The target is a thiol-disulfide isomerase/thioredoxin from Burkholderiales.

Target sequence: MPASEPLLIACLCAAWCGTCREYEPLFDSLRSEHPGARFAWVDIEDNDEVLGPIDVENFPTLLIARGDTPLFFGTVMPHLQTLARLVQSAVDGNLPGVREAGLEGMPARIRALPSDGL

Starting nanobody, numbered sequentially along the chain: QVQLQESGGGLVQPGGSLRLSCAASGDVSSIFMVGWYRQSPGKQRELVATIDVGGYADHVYSVKGRFTISRENAKNAWYLQMNSLKPEDTGVYYCHALLRRGRNSWGQGTQVTVSS

The predicted pose of the binder on its target:
């Protein structure tokens, strides 16, 4: 097992969000192309503990992290090319770390979910 | 925060050309990707083209070969060169910035009208 931590690509959504339903198949298609990364679909109304002090008001919101280090955190448009470029940039090591108060614990809380949004 | 200002729209004949500009100010180092979107009368706003900080550009099928997105790093500016314009290209064109940490930013839009 390599000592480096794998990428986490987590989508924060809610079941009532139509944009999220549009985004989910795009998210799933990228999952199959990046088997070394962990893709998590997180319904935050069912799993609000992952947010900690962070307030997410818009969906879909994407978190990308390597290990516990956030690389991207923001609301995204449901375009496959945007997601593909973000994930590939993270894979290539071309996303610098994001410093934002309260964000640093979110990757670990998402990884700790019993069923990380299949 | 990032503020975006579009310019370069106007009235043009079919087959003509326009160059749209998007100037960014504020926390521009946080920009990961800039896109051009358009909203035609009676339709929803749609993606036209994107370019990320690595220089990877992508264009939707309907504009490939006619439109080219580009950037000028020194001026924090992005461009959409629009050639061989058609009446269906008519609409308000918006610049959009996806920031690595947080909020998207939109410009106020610039009108492009293609009519004979």

All structures and outcomes described here come from model predictions, and none from experiment.

The first design combines Y56F in the binder's CDR2 with L98Q in CDR3, and its predicted affinity stands far below that of the starting nanobody, which remains the reference. Originally Y56 lies against target R85, and L98 against target F72. The variant has no reliably placed complex. A polar amide is plausibly a poor partner for a phenyl ring, but this design alone cannot separate the two mutations.

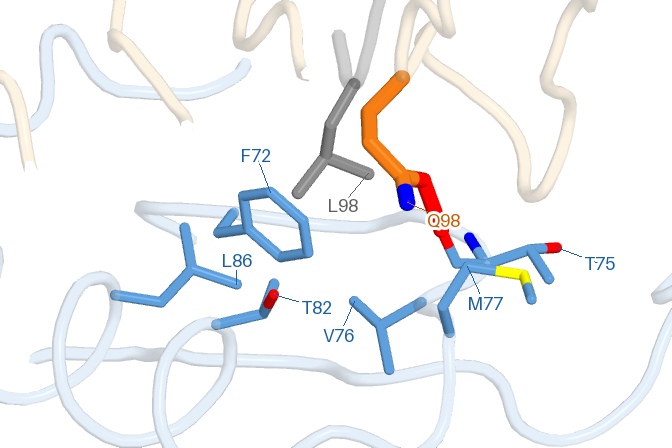
L98Q near target F72, T75, V76, M77, T82 and L86, with the old side chain in gray, the new one in orange and target residues in blue. These views use one predicted model apiece and draw its polar contacts as dashes; the text counts only contacts that most of the models share.

The modelled grip of the H96R variant on the target loosens sharply. In the reference, this CDR3 histidine only grazes target M77, and with arginine the model finds no dependable binding mode. So light a contact hardly explains the loss, though a long, charged side chain may be difficult to house beside the methionine.

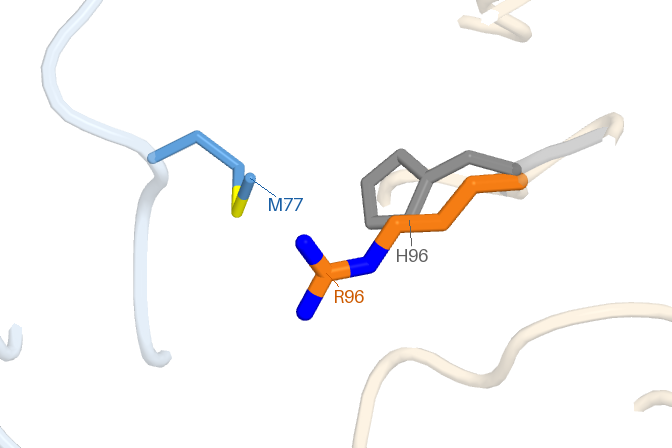
H96R beside target M77, with the variant laid onto the earlier design's pose.

Judged against the reference, the Y56G variant's predicted hold is looser. The tyrosine rests on R85 of the target helix, which glycine scarcely reaches. Binder D52 now packs against that arginine and binder D58 forms a salt bridge to it, while in CDR3, R100 loses its backbone hydrogen bond to target F73 and R101 leaves target V98. The acidic neighbours apparently cannot make up for the missing ring.

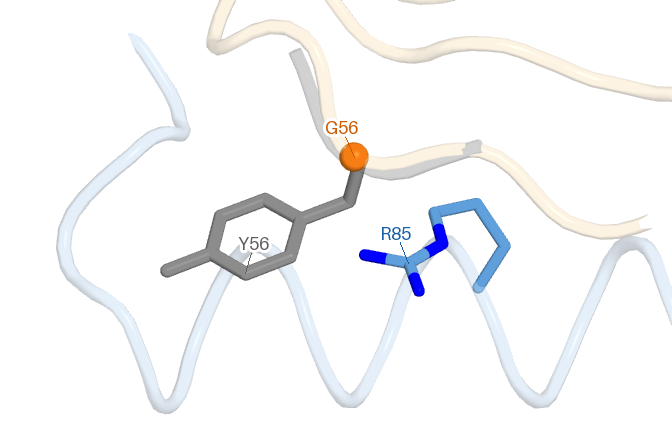
Y56G beside target R85, with the old binder laid onto the new pose.

With Y56F alone in place, the target is predicted to be engaged about as well as by the reference, which is retained. Phenylalanine lies against target R85 just as tyrosine does. An aromatic face is a good partner for arginine, and the hydroxyl seems dispensable. This also points to L98Q as the likely source of the first design's large loss.

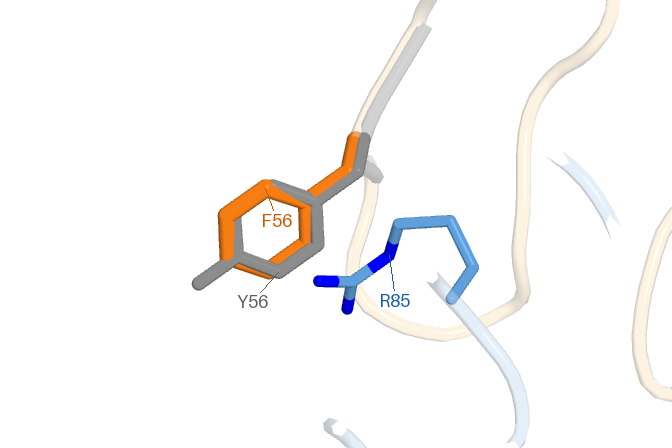
Y56F beside target R85.

Swap in F32G and the nanobody ends up a much weaker binder in the model. This CDR1 phenylalanine spans R85, L86 and S89 on the target helix and reaches L95 in a target loop. Without it, no convincing complex emerges. The ring probably serves as a hydrophobic anchor, and glycine leaves that surface uncovered.

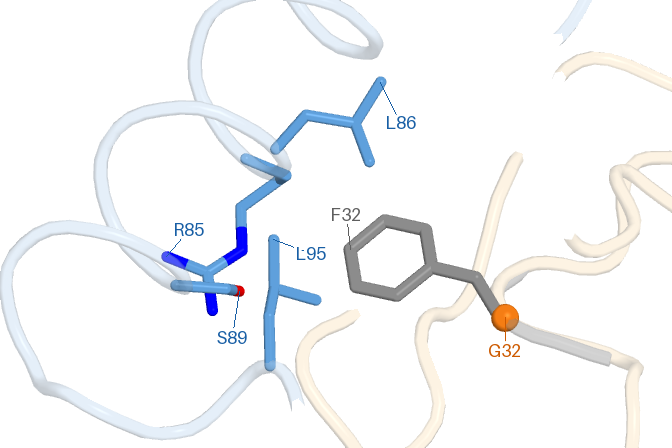
F32G near target R85, L86, S89 and L95, with the variant laid onto the earlier design's pose.

The calculations indicate that R103G favors complex formation, and this design becomes the reference. Neither arginine nor glycine at this CDR3 position makes lasting contact with the target. Nearby, binder R100 gives up its backbone hydrogen bond to target F73, and binder R101 no longer packs on target V98. These changes do not explain the gain, which may come from altered loop shape or reduced positive charge.

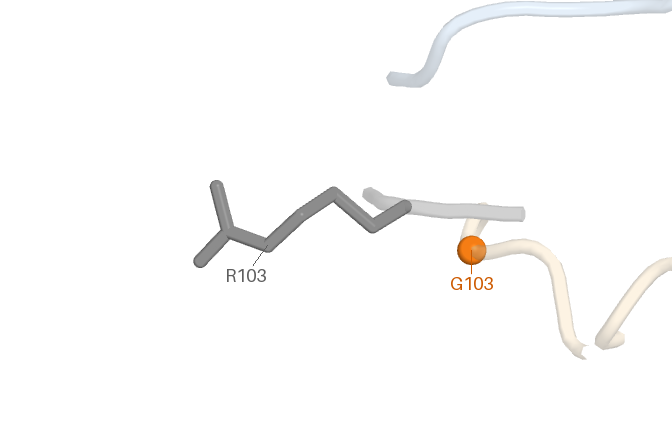
R103G, with no target residue close enough to be drawn.

Predicted affinity after L98V stands far below that of the new reference. There, binder L98 sits against target V76, whereas the valine variant cannot be placed with any certainty. Valine is also hydrophobic, but it is shorter and branches next to the backbone, so the position appears to depend on shape as well as nonpolar character.

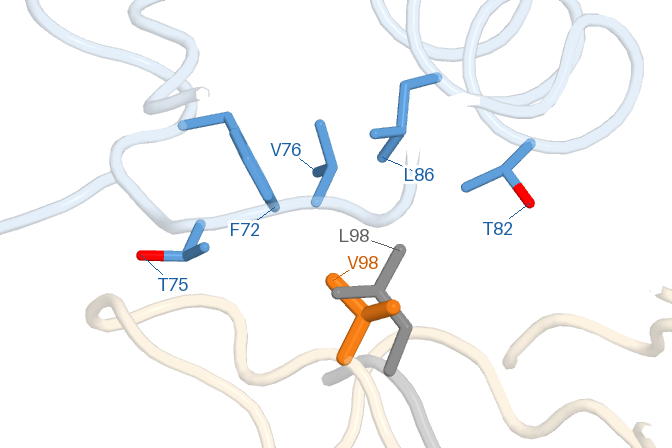
L98V near target F72, T75, V76, T82 and L86.

The computed grip of the design carrying F32D and D58P loosens greatly. In the reference, binder F32 covers target R85, L86 and S89, while D58 in CDR2 just brushes target Q81. The variant settles into no trustworthy arrangement. Losing the ring fits the F32G result, and a charge would sit badly against leucine, but proline may also distort CDR2, so neither mutation can be singled out.

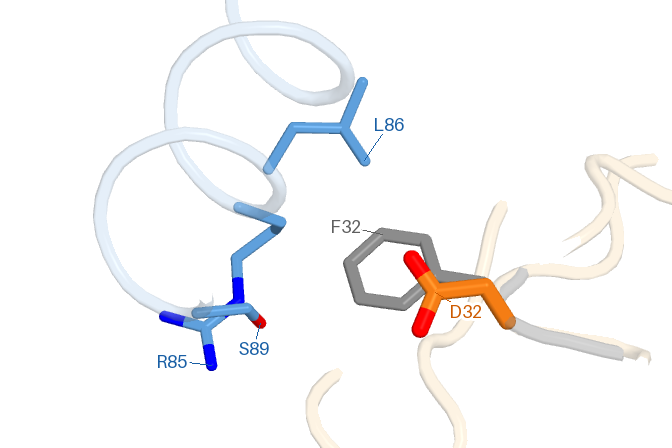
F32D near target R85, L86 and S89, with the variant laid onto the earlier design's pose.

Judged against the reference, a design with R100Y and G102I in CDR3 has a looser predicted hold. Binder R100 hydrogen-bonds to the backbone of target N94 and rests on target P96, while binder G102 skims the target strand from F72 to G74. After mutation, Y100 packs against target L95 and P96, I102 packs against target F73, and both make backbone hydrogen bonds with F73. The richer contacts do not account for the loss. One or both bulky residues may impose a cost on the loop's conformation.

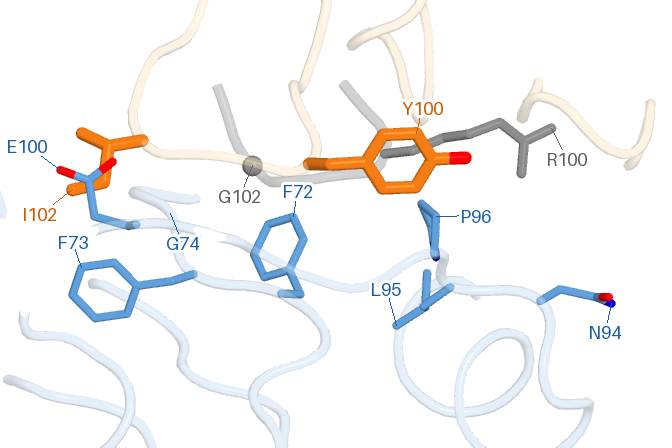
R100Y and G102I near target F72, F73, G74, N94, L95, P96 and E100.

With Y56I in place, the target is predicted to be engaged far worse than by the reference. The tyrosine's contact with target R85 gives way to a complex the model cannot define. Since phenylalanine is tolerated while glycine and isoleucine are not, a flat aromatic face seems to be what matters. Isoleucine's branching may add a steric penalty that glycine avoids.

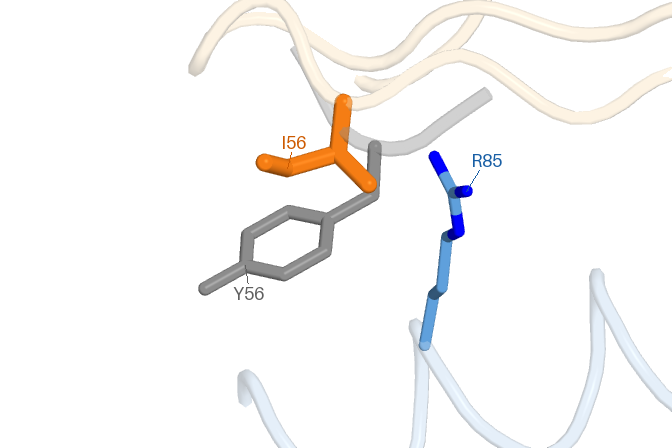
Y56I beside target R85.

Swap in G102T and the nanobody is expected to end up a far weaker binder. The glycine only lightly touches target F72, F73 and G74, yet threonine leaves no well-defined complex. Glycine may allow a close approach or a backbone turn that branched residues resist. That would fit the design containing G102I, although the loss there is smaller and a second mutation is present.

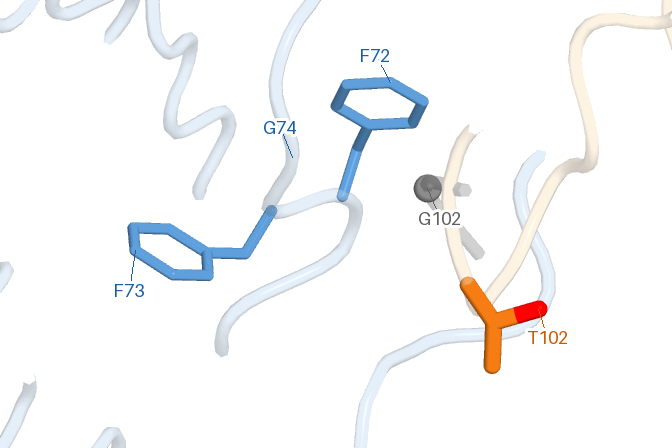
G102T near target F72, F73 and G74, with the variant laid onto the earlier design's pose.

The calculations indicate that L98A together with R101N strongly disfavors complex formation. In the reference, binder L98 contacts target V76, and binder R101 has only glancing contacts with target F72, F73 and the loop from P96 to V98. No reliable binding mode remains. Trimming the leucine could be enough, given the L98V result, but the share due to R101N is unknown.

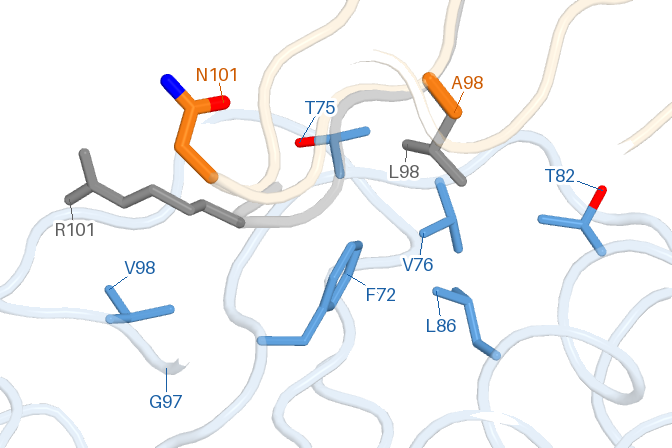
R101N and L98A near target F72, T75, V76, T82, L86, G97 and V98, with the variant laid onto the earlier design's pose.

Predicted affinity after R100V stands above that of the reference, and the mutation is carried forward alongside R103G. Valine keeps the contact with target P96 and gives up arginine's hydrogen bond to the backbone of target N94. A compact nonpolar group plausibly suits the proline ring, without the cost of immobilizing a long, charged chain. The earlier design with tyrosine here is consistent with little need for bulk.

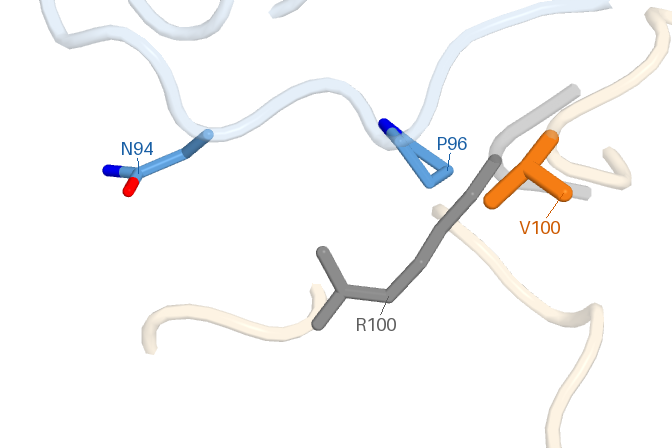
R100V near target N94 and P96.

The modelled grip of the M33E variant tightens, making it the next reference. In CDR1, methionine packs against T82 and R85 of the target helix. Glutamate still packs on T82, but also hydrogen-bonds to it and forms a salt bridge with R85, a polar match that probably underlies the gain. Elsewhere, binder R101 acquires a backbone hydrogen bond with target F73, while binder L47 loses its packing on target Q81 and binder L98 its packing on target V76.

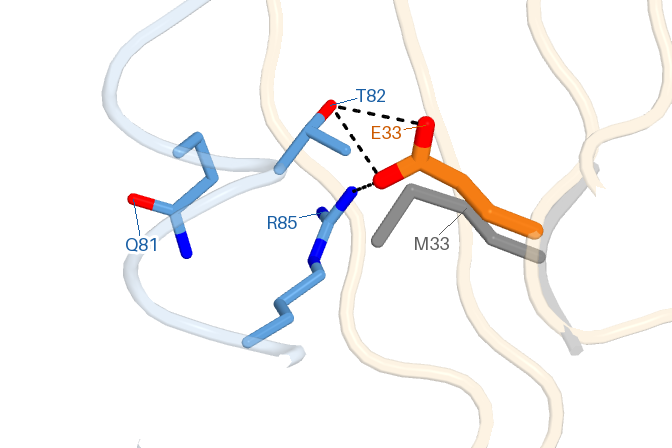
M33E near target Q81, T82 and R85.

Judged against this reference, the L98M variant's predicted hold is much looser. The binder's leucine now rests on target F72. Methionine keeps that contact and extends to target V76, T82 and L86, but the backbone hydrogen bond between binder R101 and target F73 disappears. The longer chain may fit only by displacing CDR3. With the glutamine, valine and alanine designs, this suggests a site closely matched to leucine.

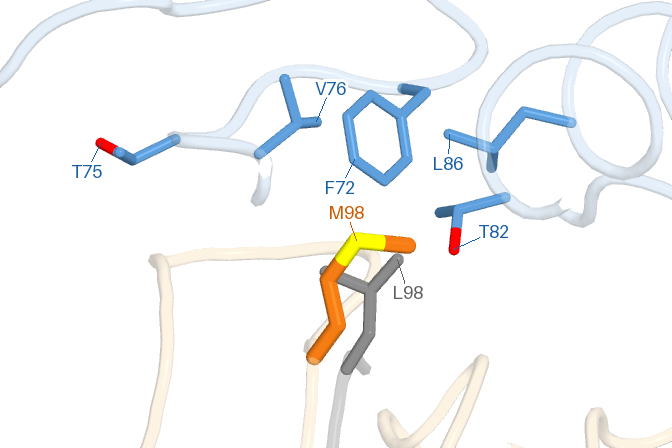
L98M near target F72, T75, V76, T82 and L86.

With N104M in place, the target is predicted to be engaged about as well as by the reference, and the mutation is not kept. The CDR3 asparagine hydrogen-bonds to the backbone of target T75. Methionine instead lies along target T75, V76 and M77, and binder H96 also comes to pack on M77. The added nonpolar contact seems roughly to repay the lost hydrogen bond.

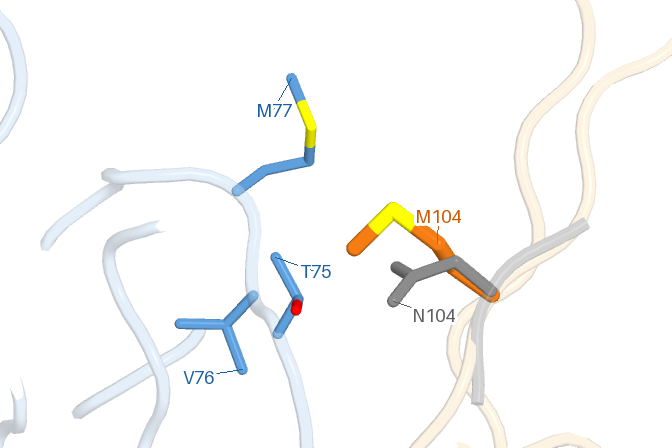
N104M near target T75, V76 and M77.

Swap in A57T and V100A and the nanobody ends up a stronger predicted binder, so both are kept. In CDR2, A57 only brushes target R85, whereas T57 hydrogen-bonds through its backbone to target Q81. In CDR3, alanine rests on target P96 as valine does. The new hydrogen bond may help, and a methyl group appears sufficient at the proline, but the gain belongs to the pair because neither mutation is tested alone.

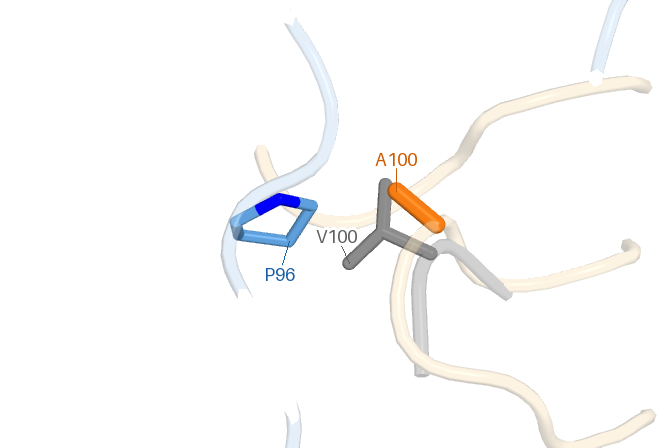
V100A beside target P96.

This design is the best overall. It differs from the start by M33E, A57T, R100A and R103G, and is predicted to bind far better, with an interface that is modelled confidently.

Final sequence: QVQLQESGGGLVQPGGSLRLSCAASGDVSSIFEVGWYRQSPGKQRELVATIDVGGYTDHVYSVKGRFTISRENAKNAWYLQMNSLKPEDTGVYYCHALLARGGNSWGQGTQVTVSS

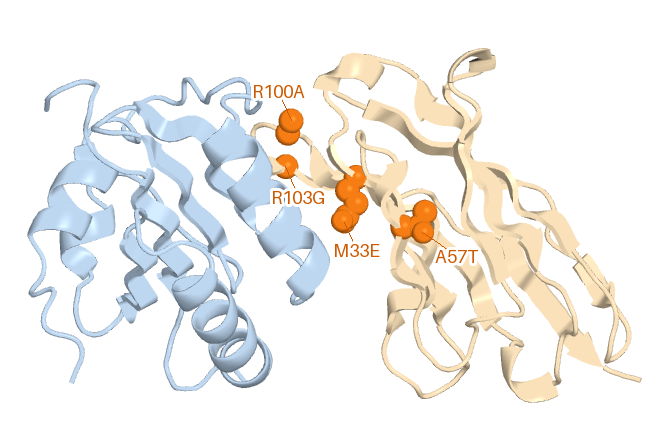
The final complex, with the target in pale blue, the binder in pale orange and side chains that differ from the start as orange spheres.

The predictions favor a binder that surrounds R85 on the target helix with aromatic and acidic groups. Binder F32 covers that arginine along with target L86 and L95, position 56 offers a tyrosine or phenylalanine ring, and D52 supplies a salt bridge. Glutamate is preferred to methionine at binder position 33, where it hydrogen-bonds to target T82, although its salt bridge to R85 does not persist in the final model. Binder T57 and D58 meet target Q81. Framework residues Y37, L47 and W106 cover the target loop at M77 and H79, though none is tested by mutation.

In the binder's CDR3, the predictions favor leucine at 98 against target F72, a small nonpolar residue at 100 against target P96, and glycine at 102 and 103. Position 104 accepts either asparagine or methionine beside target T75. They argue against removing the binder's rings at 32 or 56, replacing L98 even with a similar hydrophobic residue, and introducing arginine at 96 or a branched side chain at 102. On this target, a broader set of contacts does not by itself bring better predicted binding.